Engineering an antibody Fv against a DUF2185 protein

The target was a DUF2185 domain-containing protein from Comamonadaceae: MTWNFLQPRNLAVITTNRVVAGENEVLHVSHDEDDGGWQFLDGAAFAEADALVVGLGRMIDSDPTLAELADLPEGFVAKRRSKSDAWVRERRV

The starting antibody Fv was: VH: QVQLQQSGAELVKPGASVKLSCKASGYITILSAINWVRQRPEQGLEWIGWIRFSNGKTQYNEKFKGKATLTTDTSSSTAYMQLSRLTSEDSAVYFCARTGVNKVFSYWGQGTLVTVSA VL: DIVMTQSPATLSVTPGDRVSLSCRASQSVEQNLHWYQQKSHESPRLLIKYAKQLASGIPSRFSGSGSGSDFTLSINSVEPEDVGVYYCQNTYSSPPTFGAGTKLELK

A model of the two together, with the target as the first chain:
């Protein structure tokens, strides 16, 4: 699988225990301005205790459909209704 | 847009304490933190510590334990640093800088000058 | 603590010069090395993250190279506004540490 991100595979990114466990799909992605970090979330509310830090590569390996967001600029979010739906991108205000 | 606004300059006497503030605007992640950095006159940059907005968790440089105390007010997205028992060696510009899960200091406040003088 | 050693301490240049600033870590930091520029009376500004990645809004004349313990910041063609102090920073381990800086000045 071709690595399309500018960031390395071991970049620390935020996700949740539900996503890592395979219970929920990644439906909300952000590329954050504060440190160039990424969040891969299911869109449901979560507490800090549910947050996990993993390598970027792990997220892409588990869901290759995330690879099309490799060009998502810092300060932007992408959302989809399901894994089979297209991403809608918008600037986070 | 991410911005950090620091409190104004302080002129204080030896033995006093001061409390500096750093107000963050823009989106804050669950792991967002404010780092504090000291720059004494004509010297480099020294990391003091960080505090996480979501839970107030801190980490301090051992050099500054007992000197600096970091707190937050989550409702106003403001971090504070109290510097205790000031001496002339504490005269410096103090910066805040924001990080998330990756420890790159992408955004810096404008700095607060603290002058300790008899 | 990881010690970051920068050289030279001061670099005097003419606009248009190609310059290189060195940063050496006392142990491997892998690619957890970042470069900042501080102009007189300003806060530091991020230039390069993770050794090689140009930060948003930074001119392409700036570039970074290296990994492990030896790193270089390069300016392809120095401009007058590049005057200032350049710091490298390790974030591999706590505490994050800065080098003493390289002052870039015009002849």
């Amino acid at each position: 699988m071709t690595w399309n991100f500018l960031q390395p595979r071991n970049l620390a990114v935020i996700t949740t225990n539900r996503v890592v466990a395979g219970e929920n799909e990644v439906l909300h992605v952000s590329h954050d301005e504060d440190d160039g970090g990424w969040q891969f979330l299911d869109g449901a509310a979560f507490a800090e205790a549910d947050a996990l830090v993993v390598g970027l590569g792990r997220m892409i390996d588990s869901d290759p459909t995330l690879a099309e967001l490799a060009d998502l600029p810092e300060g932007f979010v992408a959302k989809r209704r399901s894994k089979s739906d297209a991403w809608v991108r918008e600037r986070r205000v | 847009q991410v911005q950090l606004q620091q409190s104004g300059a302080e002129l204080v006497k030896p033995g006093a304490s001061v409390k500096l503030s750093c107000k963050a605007s823009g989106y804050i992640t669950i792991l967002s933190a404010i780092n504090w950095v000291r720059q004494r006159p004509e010297q480099g940059l020294e990391w003091i510590g960080w505090i996480r907005f979501s839970n107030g968790k801190t980490q301090y440089n051992e050099k500054f334990k007992g000197k600096a105390t970091l707190t937050t007010d989550t409702s106003s997205s403001t971090a504070y640093m109290q510097l205790s028992r000031l001496t002339s060696e504490d005269s410096a510009v103090y910066f805040c800088a924001r990080t998330g899960v990756n420890k790159v200091f992408s955004y810096w406040g404008q700095g607060t000058l603290v002058t300790v003088s008899a | 603590d990881i010690v970051m050693t920068q050289s030279p301490a001061t670099l005097s240049v003419t606009p248009g010069d190609r310059v290189s600033l060195s940063c050496r870590a006392s142990q491997s930091v892998e690619q957890n090395l970042h470069w900042y520029q501080q102009k007189s009376h300003e806060s530091p500004r991020l230039l390069i993250k993770y050794a090689k990645q140009l930060a948003s809004g930074i001119p392409s004349r700036f570039s970074g190279s290296g990994s492990g313990s030896d790193f270089t910041l390069s300016i392809n063609s120095v401009e007058p506004e590049d005057v200032g102090v350049y710091y490298c920073q390790n974030t591999y381990s706590s505490p994050p540490t800065f080098g003493a800086g390289t002052k870039l000045e015009l002849k």

Numbering is sequential along each chain. Antibody residues are marked heavy or light, and all others belong to the target. The site combined an acidic stretch, Asp32 to Asp35, with a hydrophobic patch formed by Ala12, Ile14 and Val53. The heavy chain covered both and reached Glu48, while the light chain met Leu11 and Glu74. Nothing was measured in a laboratory; structures and outcomes were all computed. Each variant was compared with its parent, the best design so far.

1. The first replacement was light asparagine 32 to histidine, in CDR-L1, where the asparagine had no lasting target contact. Following this replacement, predicted binding was enhanced, and the variant became the parent. The histidine lay against Asn10 and hydrogen-bonded to it, as its larger polar ring apparently bridged a gap. Light Glu30 also bonded to Asn10, while light Tyr50 reached Pro8 and light Gln53 reached Leu6.

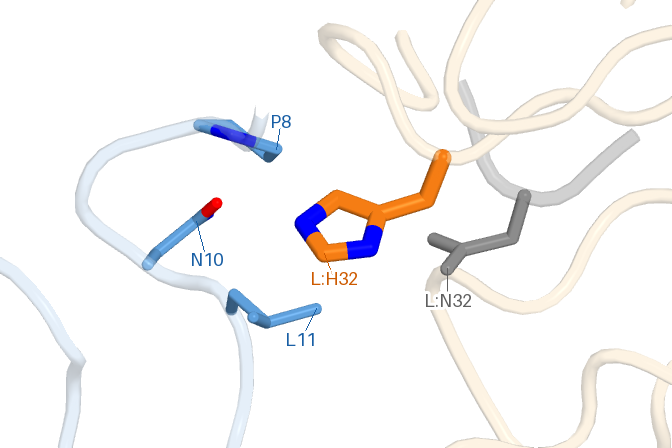
Light asparagine 32 (gray) to histidine (orange), with target Pro8, Asn10 and Leu11 (blue). Only one of the repeated predictions is pictured each time, with dashes for its possible hydrogen bonds; some don't hold up in repeat predictions, and the text doesn't count them.

2. Heavy valine 101 to threonine was paired with heavy tyrosine 107 to arginine, both in CDR-H3. The valine had covered the hydrophobic patch, and the tyrosine Glu33 and Asp34. The predicted effect on binding was negative, and the parent was kept. Threonine shifted from Ala12 and Val53 toward Val13, and arginine lost Glu33. A hydroxyl may have suited the nonpolar patch poorly.

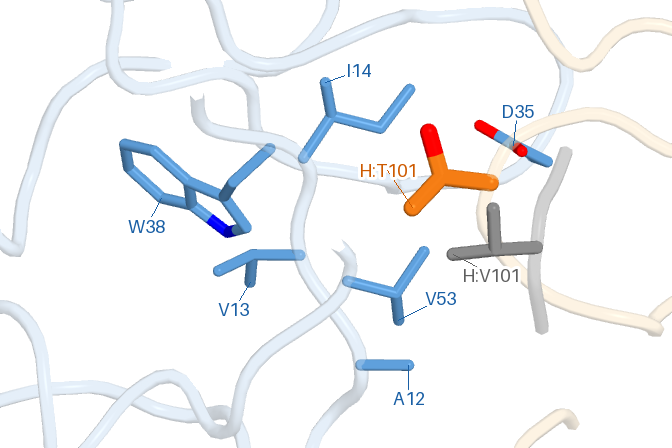
Heavy valine 101 to threonine, with target Ala12, Val13, Ile14 and Val53.

3. Heavy isoleucine 30 to phenylalanine, in CDR-H1, came with heavy glycine 100 to serine, in CDR-H3. The isoleucine had touched Phe46 and Glu48, and the glycine backbone had bonded to Asp35. With both in place, modelled binding was weaker than the parent's. Phenylalanine added Ala51 and serine kept the bond, but CDR-H1 lost hydrogen bonds to Gln39 and Asp34, suggesting that extra bulk displaced it.

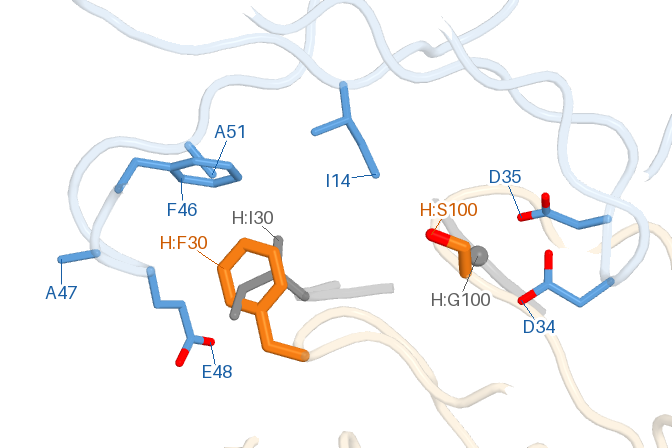
Heavy isoleucine 30 to phenylalanine and glycine 100 to serine, with target Asp35, Phe46 and Glu48.

4. Heavy valine 101 to isoleucine, on the hydrophobic patch, accompanied heavy tyrosine 107 to threonine, beside Glu33 and Asp34. The pair made for a worse predicted binder. Isoleucine exchanged Ile14 for Val13, and threonine only grazed Asp34. Either an altered fit on the patch or the missing ring could have been responsible.

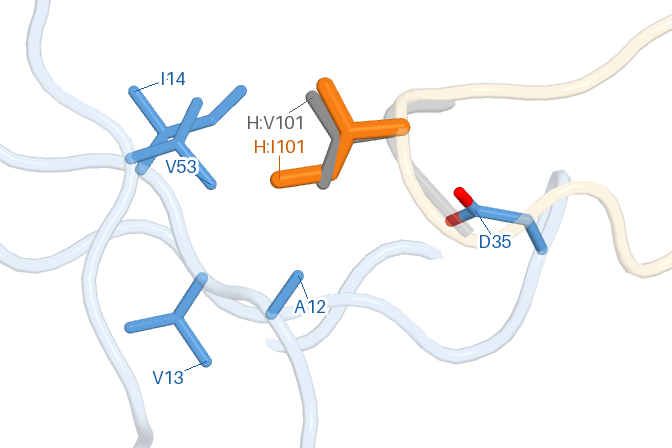
Heavy valine 101 to isoleucine, with target Ala12, Val13, Ile14 and Val53.

5. Heavy arginine 52 to asparagine, in CDR-H2, was combined with light tyrosine 50 to methionine, in CDR-L2. The arginine had formed a salt bridge with Glu48, and the tyrosine had rested on Pro8 and Leu11. The resulting complex was predicted to be far less stable. It could not be modelled reliably, so the costs of losing the charge and the ring remained unresolved.

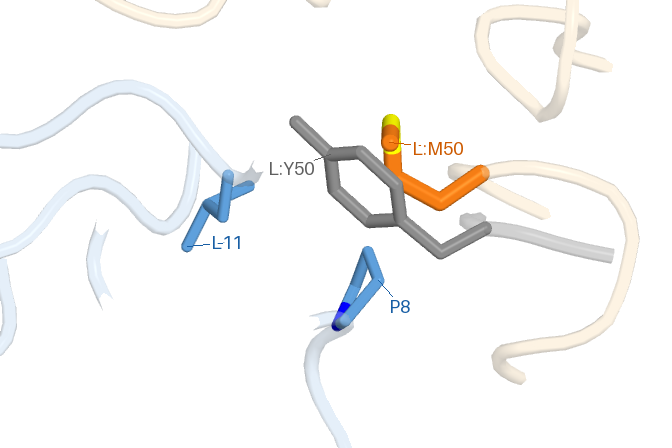
Light tyrosine 50 to methionine, with target Pro8 and Leu11.

6. This variant changed heavy isoleucine 30 to proline and heavy asparagine 102 to proline. The isoleucine had touched Phe46 and Glu48; the asparagine, in CDR-H3, had touched Leu11 and hydrogen-bonded to Asp35 and the Ala12 backbone. Following these replacements, predicted binding was greatly reduced. No dependable arrangement emerged, but proline restricts the backbone and cannot donate hydrogen bonds, which may have disrupted either loop.

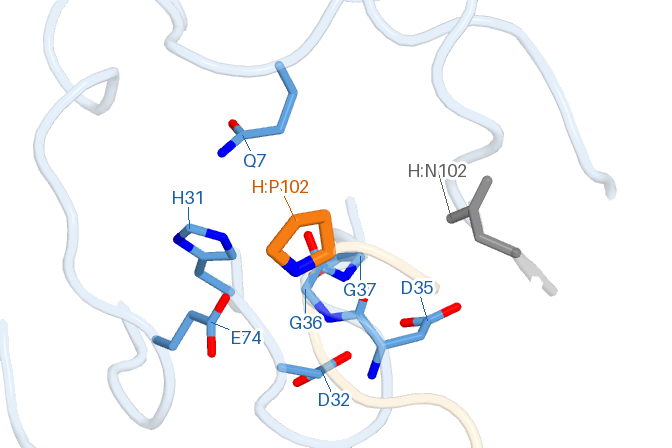
Heavy asparagine 102 to proline, overlaid on the parent's pose, with target Asp35, Gly36 and Gly37.

7. Heavy threonine 29 to serine, in CDR-H1, was paired with heavy asparagine 102 to threonine. The old residues had touched Gln39 and the Leu11, Ala12 and Asp35 group, respectively. The computed effect on binding was negative. Serine made only glancing contacts, while heavy Thr102 held Asp35 but lost Ala12, perhaps being too short to span both.

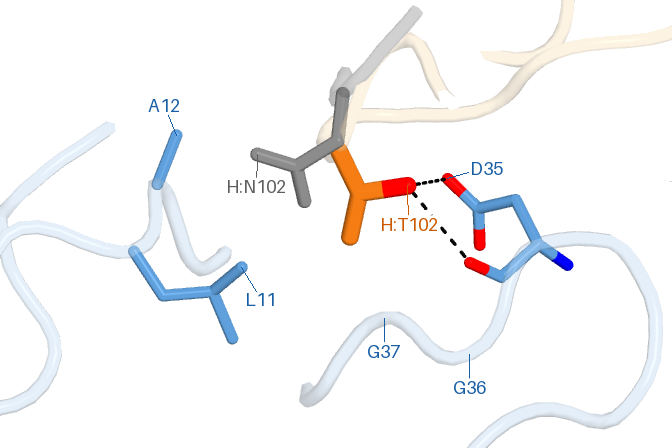
Heavy asparagine 102 to threonine, with target Leu11, Ala12 and Asp35.

8. Heavy asparagine 102 to methionine came with light glutamate 30 to asparagine, in CDR-L1. The former residue had bonded to Ala12 and Asp35, the latter to Asn10. With both in place, predicted binding was far weaker than the parent's. The new contacts were too uncertain to interpret, although methionine lacks the amide that may have anchored CDR-H3.

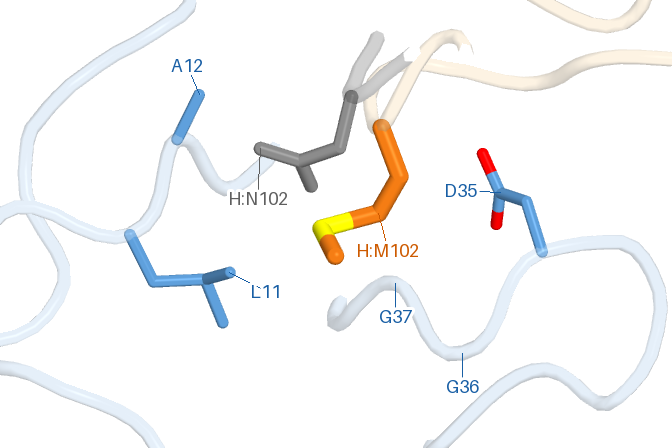
Heavy asparagine 102 to methionine, with target Leu11, Ala12 and Asp35.

9. Heavy glycine 100 to histidine and light histidine 32 to glutamine altered residues that had bonded to Asp35 and Asn10, respectively. Together they made for a far worse predicted binder, whose position on the target was uncertain. Crowding in CDR-H3 and loss of the ring against Asn10 were both plausible causes.

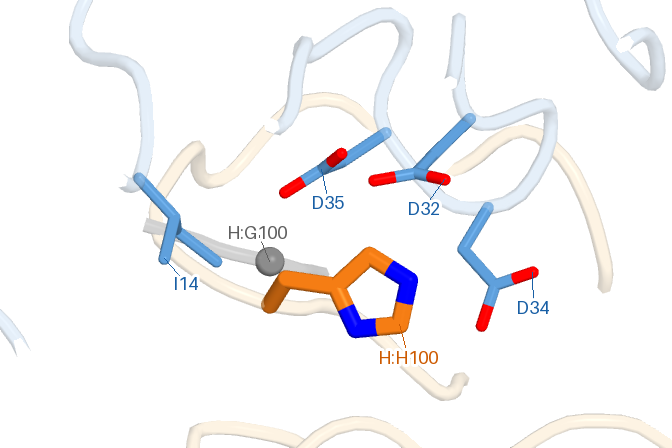
Heavy glycine 100 to histidine, with target Ile14, Asp32, Asp34 and Asp35.

10. Heavy threonine 29 to lysine was tried alone, removing a side chain that had rested on Gln39. Following this replacement, the modelled complex was about equally stable, and the parent was retained. Lysine formed salt bridges with Asp32, Asp34 and Asp35, but hydrogen bonds to Gln39 and Asp34 disappeared elsewhere. Those losses, and the cost of stripping water from charges, may have offset the gain.

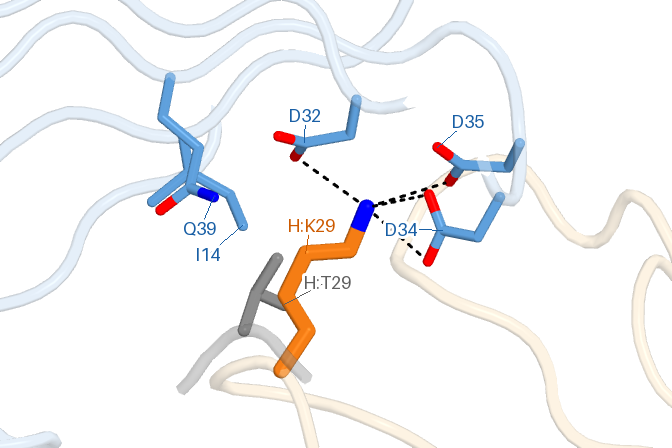
Heavy threonine 29 to lysine, with target Asp32, Asp34, Asp35 and Gln39.

11. Heavy serine 106 to tyrosine, in CDR-H3, accompanied light glutamine 53 to isoleucine, in CDR-L2. The serine had bonded to the Asp34 backbone; the glutamine had touched Leu6 and bonded to Gln7. Following these replacements, predicted binding was enhanced, and both were carried forward. Tyrosine lay along Asp34, Asp35 and Gly36 and hydrogen-bonded to Glu74, while isoleucine kept Leu6. The broader packing probably outweighed the loss of heavy Arg52's salt bridge to Glu48, though neither replacement was tested alone.

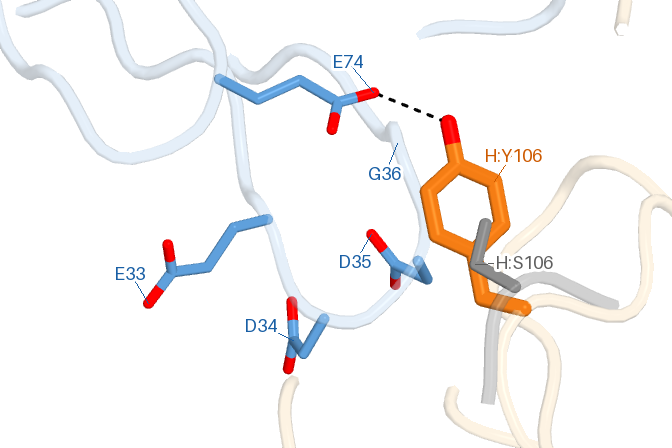
Heavy serine 106 to tyrosine, with target Asp34, Asp35, Gly36 and Glu74.

12. Heavy glycine 100 to phenylalanine was combined with heavy tyrosine 106 to glycine. In the new parent, the glycine only brushed Asp35, whereas the tyrosine spanned the acidic stretch and Glu74. The predicted effect on binding was negative. Phenylalanine reached Asp32 and Asp34, but heavy Gly106 offered just a backbone bond to Asp34. The new ring apparently could not substitute for the old one.

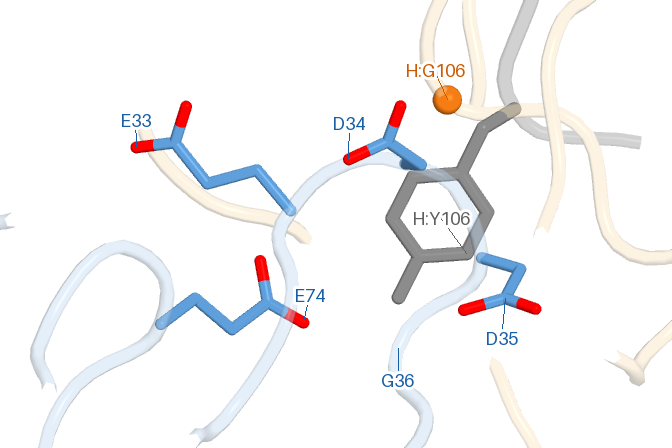
Heavy tyrosine 106 to glycine, with target Asp34, Asp35, Gly36 and Glu74.

13. Heavy threonine 29 to lysine returned with heavy leucine 31 to phenylalanine, also in CDR-H1. The threonine had grazed Asp34 and Asp35, and the leucine had touched Ile14 and Glu48. With both in place, predicted binding was stronger, and this variant became the parent. Lysine again bridged Asp32, Asp34 and Asp35, while phenylalanine covered Ile14, Ala51 and Val53. Lysine's earlier neutrality suggested that the aromatic packing mattered, but the parent had since changed, leaving the credit uncertain.

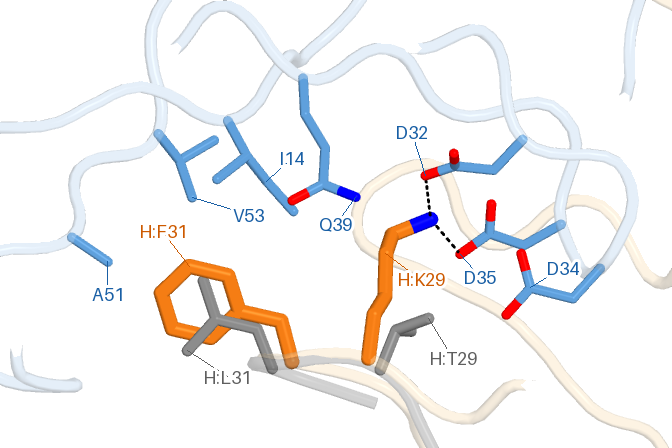
Heavy threonine 29 to lysine and leucine 31 to phenylalanine, with target Ile14, Asp32, Asp34, Asp35 and Val53.

14. Heavy serine 32 to aspartate, in CDR-H1, came with light tyrosine 92 to tryptophan, in CDR-L3. Neither old residue had consistently touched the target. The pair made for a worse predicted binder. Aspartate sat near Asp34 and Asp35, making charge repulsion a likely cause. Tryptophan merely skimmed Asn10, and heavy Val101 lost Val53.

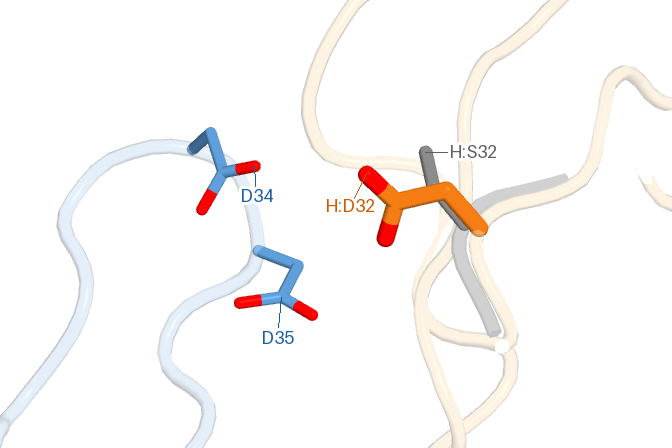
Heavy serine 32 to aspartate, with target Asp34 and Asp35.

15. Heavy tyrosine 27 to glycine, in CDR-H1, was paired with heavy tyrosine 107 to glycine. The first tyrosine had brushed Asp34; the second had rested on it and bonded to the Glu33 backbone. Following these replacements, the modelled complex was about equally stable, and the parent was kept. Neither glycine held the target, but heavy Lys29 settled against Asp34. Both rings seemed dispensable in this parent.

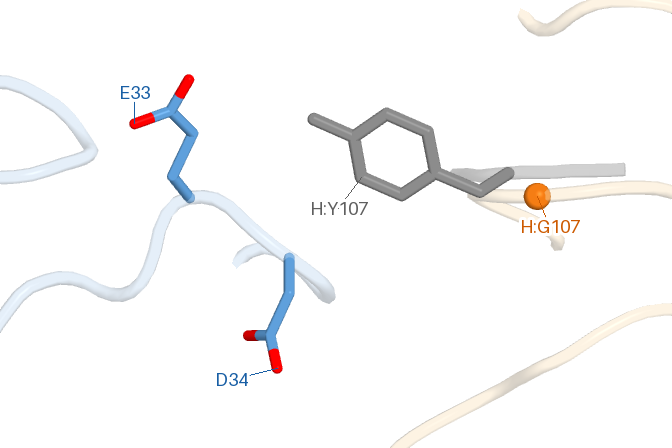
Heavy tyrosine 107 to glycine, with target Glu33 and Asp34.

16. Heavy arginine 98 to serine accompanied heavy valine 101 to alanine, both in CDR-H3. The arginine had formed a salt bridge with Asp34, and the valine had covered the hydrophobic patch. Following these replacements, predicted binding was reduced. Serine lost the bridge and alanine scarcely reached the patch, so either shortening could have contributed.

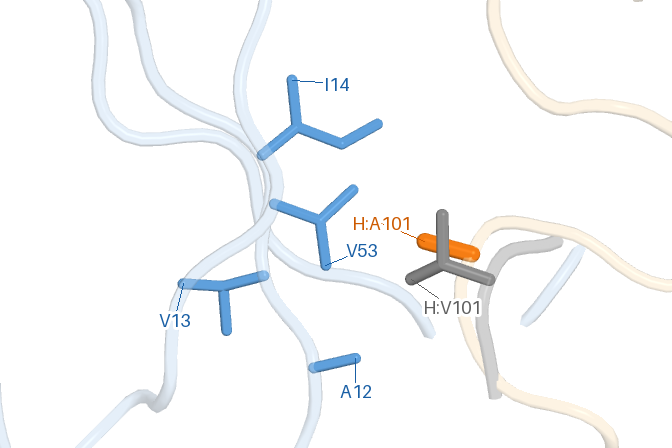
Heavy valine 101 to alanine, with target Ala12, Ile14 and Val53.

17. Light glutamine 31 to glutamate changed a CDR-L1 residue that had only grazed Pro8. The predicted effect on binding was neutral, and the parent was retained. Glutamate made the same faint contact, probably lying too far out for its charge to matter.

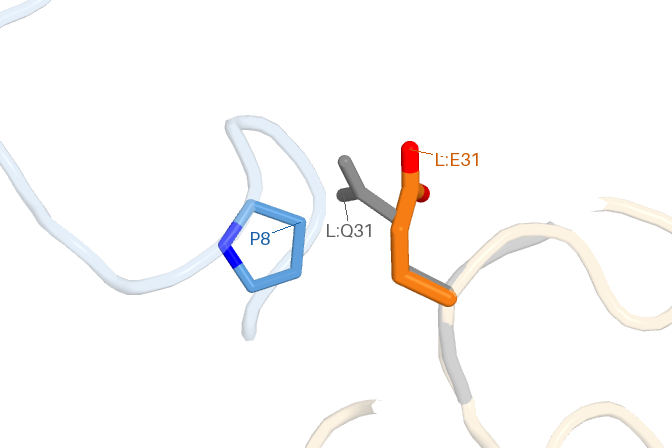
Light glutamine 31 to glutamate, with target Pro8.

The best design was variant 13, which carried heavy Lys29, Phe31 and Tyr106 with light His32 and Ile53. Its interface was modelled with confidence, and it was predicted to bind far better than the starting Fv.

Its sequence was: VH: QVQLQQSGAELVKPGASVKLSCKASGYIKIFSAINWVRQRPEQGLEWIGWIRFSNGKTQYNEKFKGKATLTTDTSSSTAYMQLSRLTSEDSAVYFCARTGVNKVFYYWGQGTLVTVSA VL: DIVMTQSPATLSVTPGDRVSLSCRASQSVEQHLHWYQQKSHESPRLLIKYAKILASGIPSRFSGSGSGSDFTLSINSVEPEDVGVYYCQNTYSSPPTFGAGTKLELK

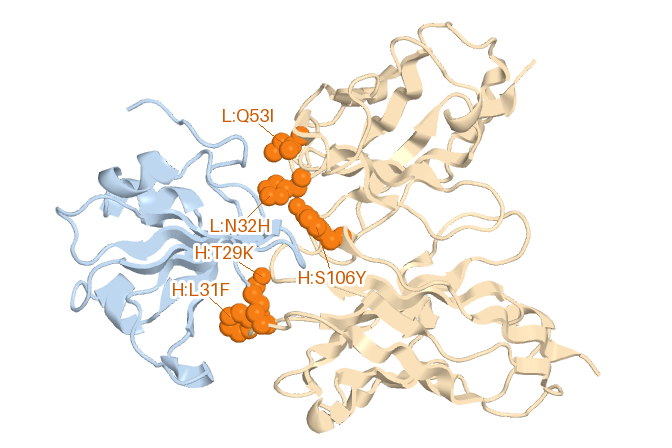
The final complex, with the target pale blue, the antibody pale orange and the replaced side chains as orange spheres.

The predictions favored meeting the acidic stretch with positive and hydrogen-bonding groups: heavy Arg98 at Asp34, the heavy Asn102 amide reaching across to Ala12, and the heavy Tyr106 ring extending to Glu74. Heavy Lys29 fitted there too, though it brought no gain alone. On the hydrophobic patch they favored aromatic heavy Phe31 beside aliphatic heavy Ile30 and Val101. Along Leu6 to Leu11 they favored light Tyr50, light Ile53 and the polar ring of light His32, the only replacement shown to help by itself.

The predictions disfavored negative charge near Asp34 and Asp35, any side chain at heavy position 100, prolines in the contacting heavy loops, and departures from heavy Val101 or Asn102, although each of these cautions rested on paired replacements.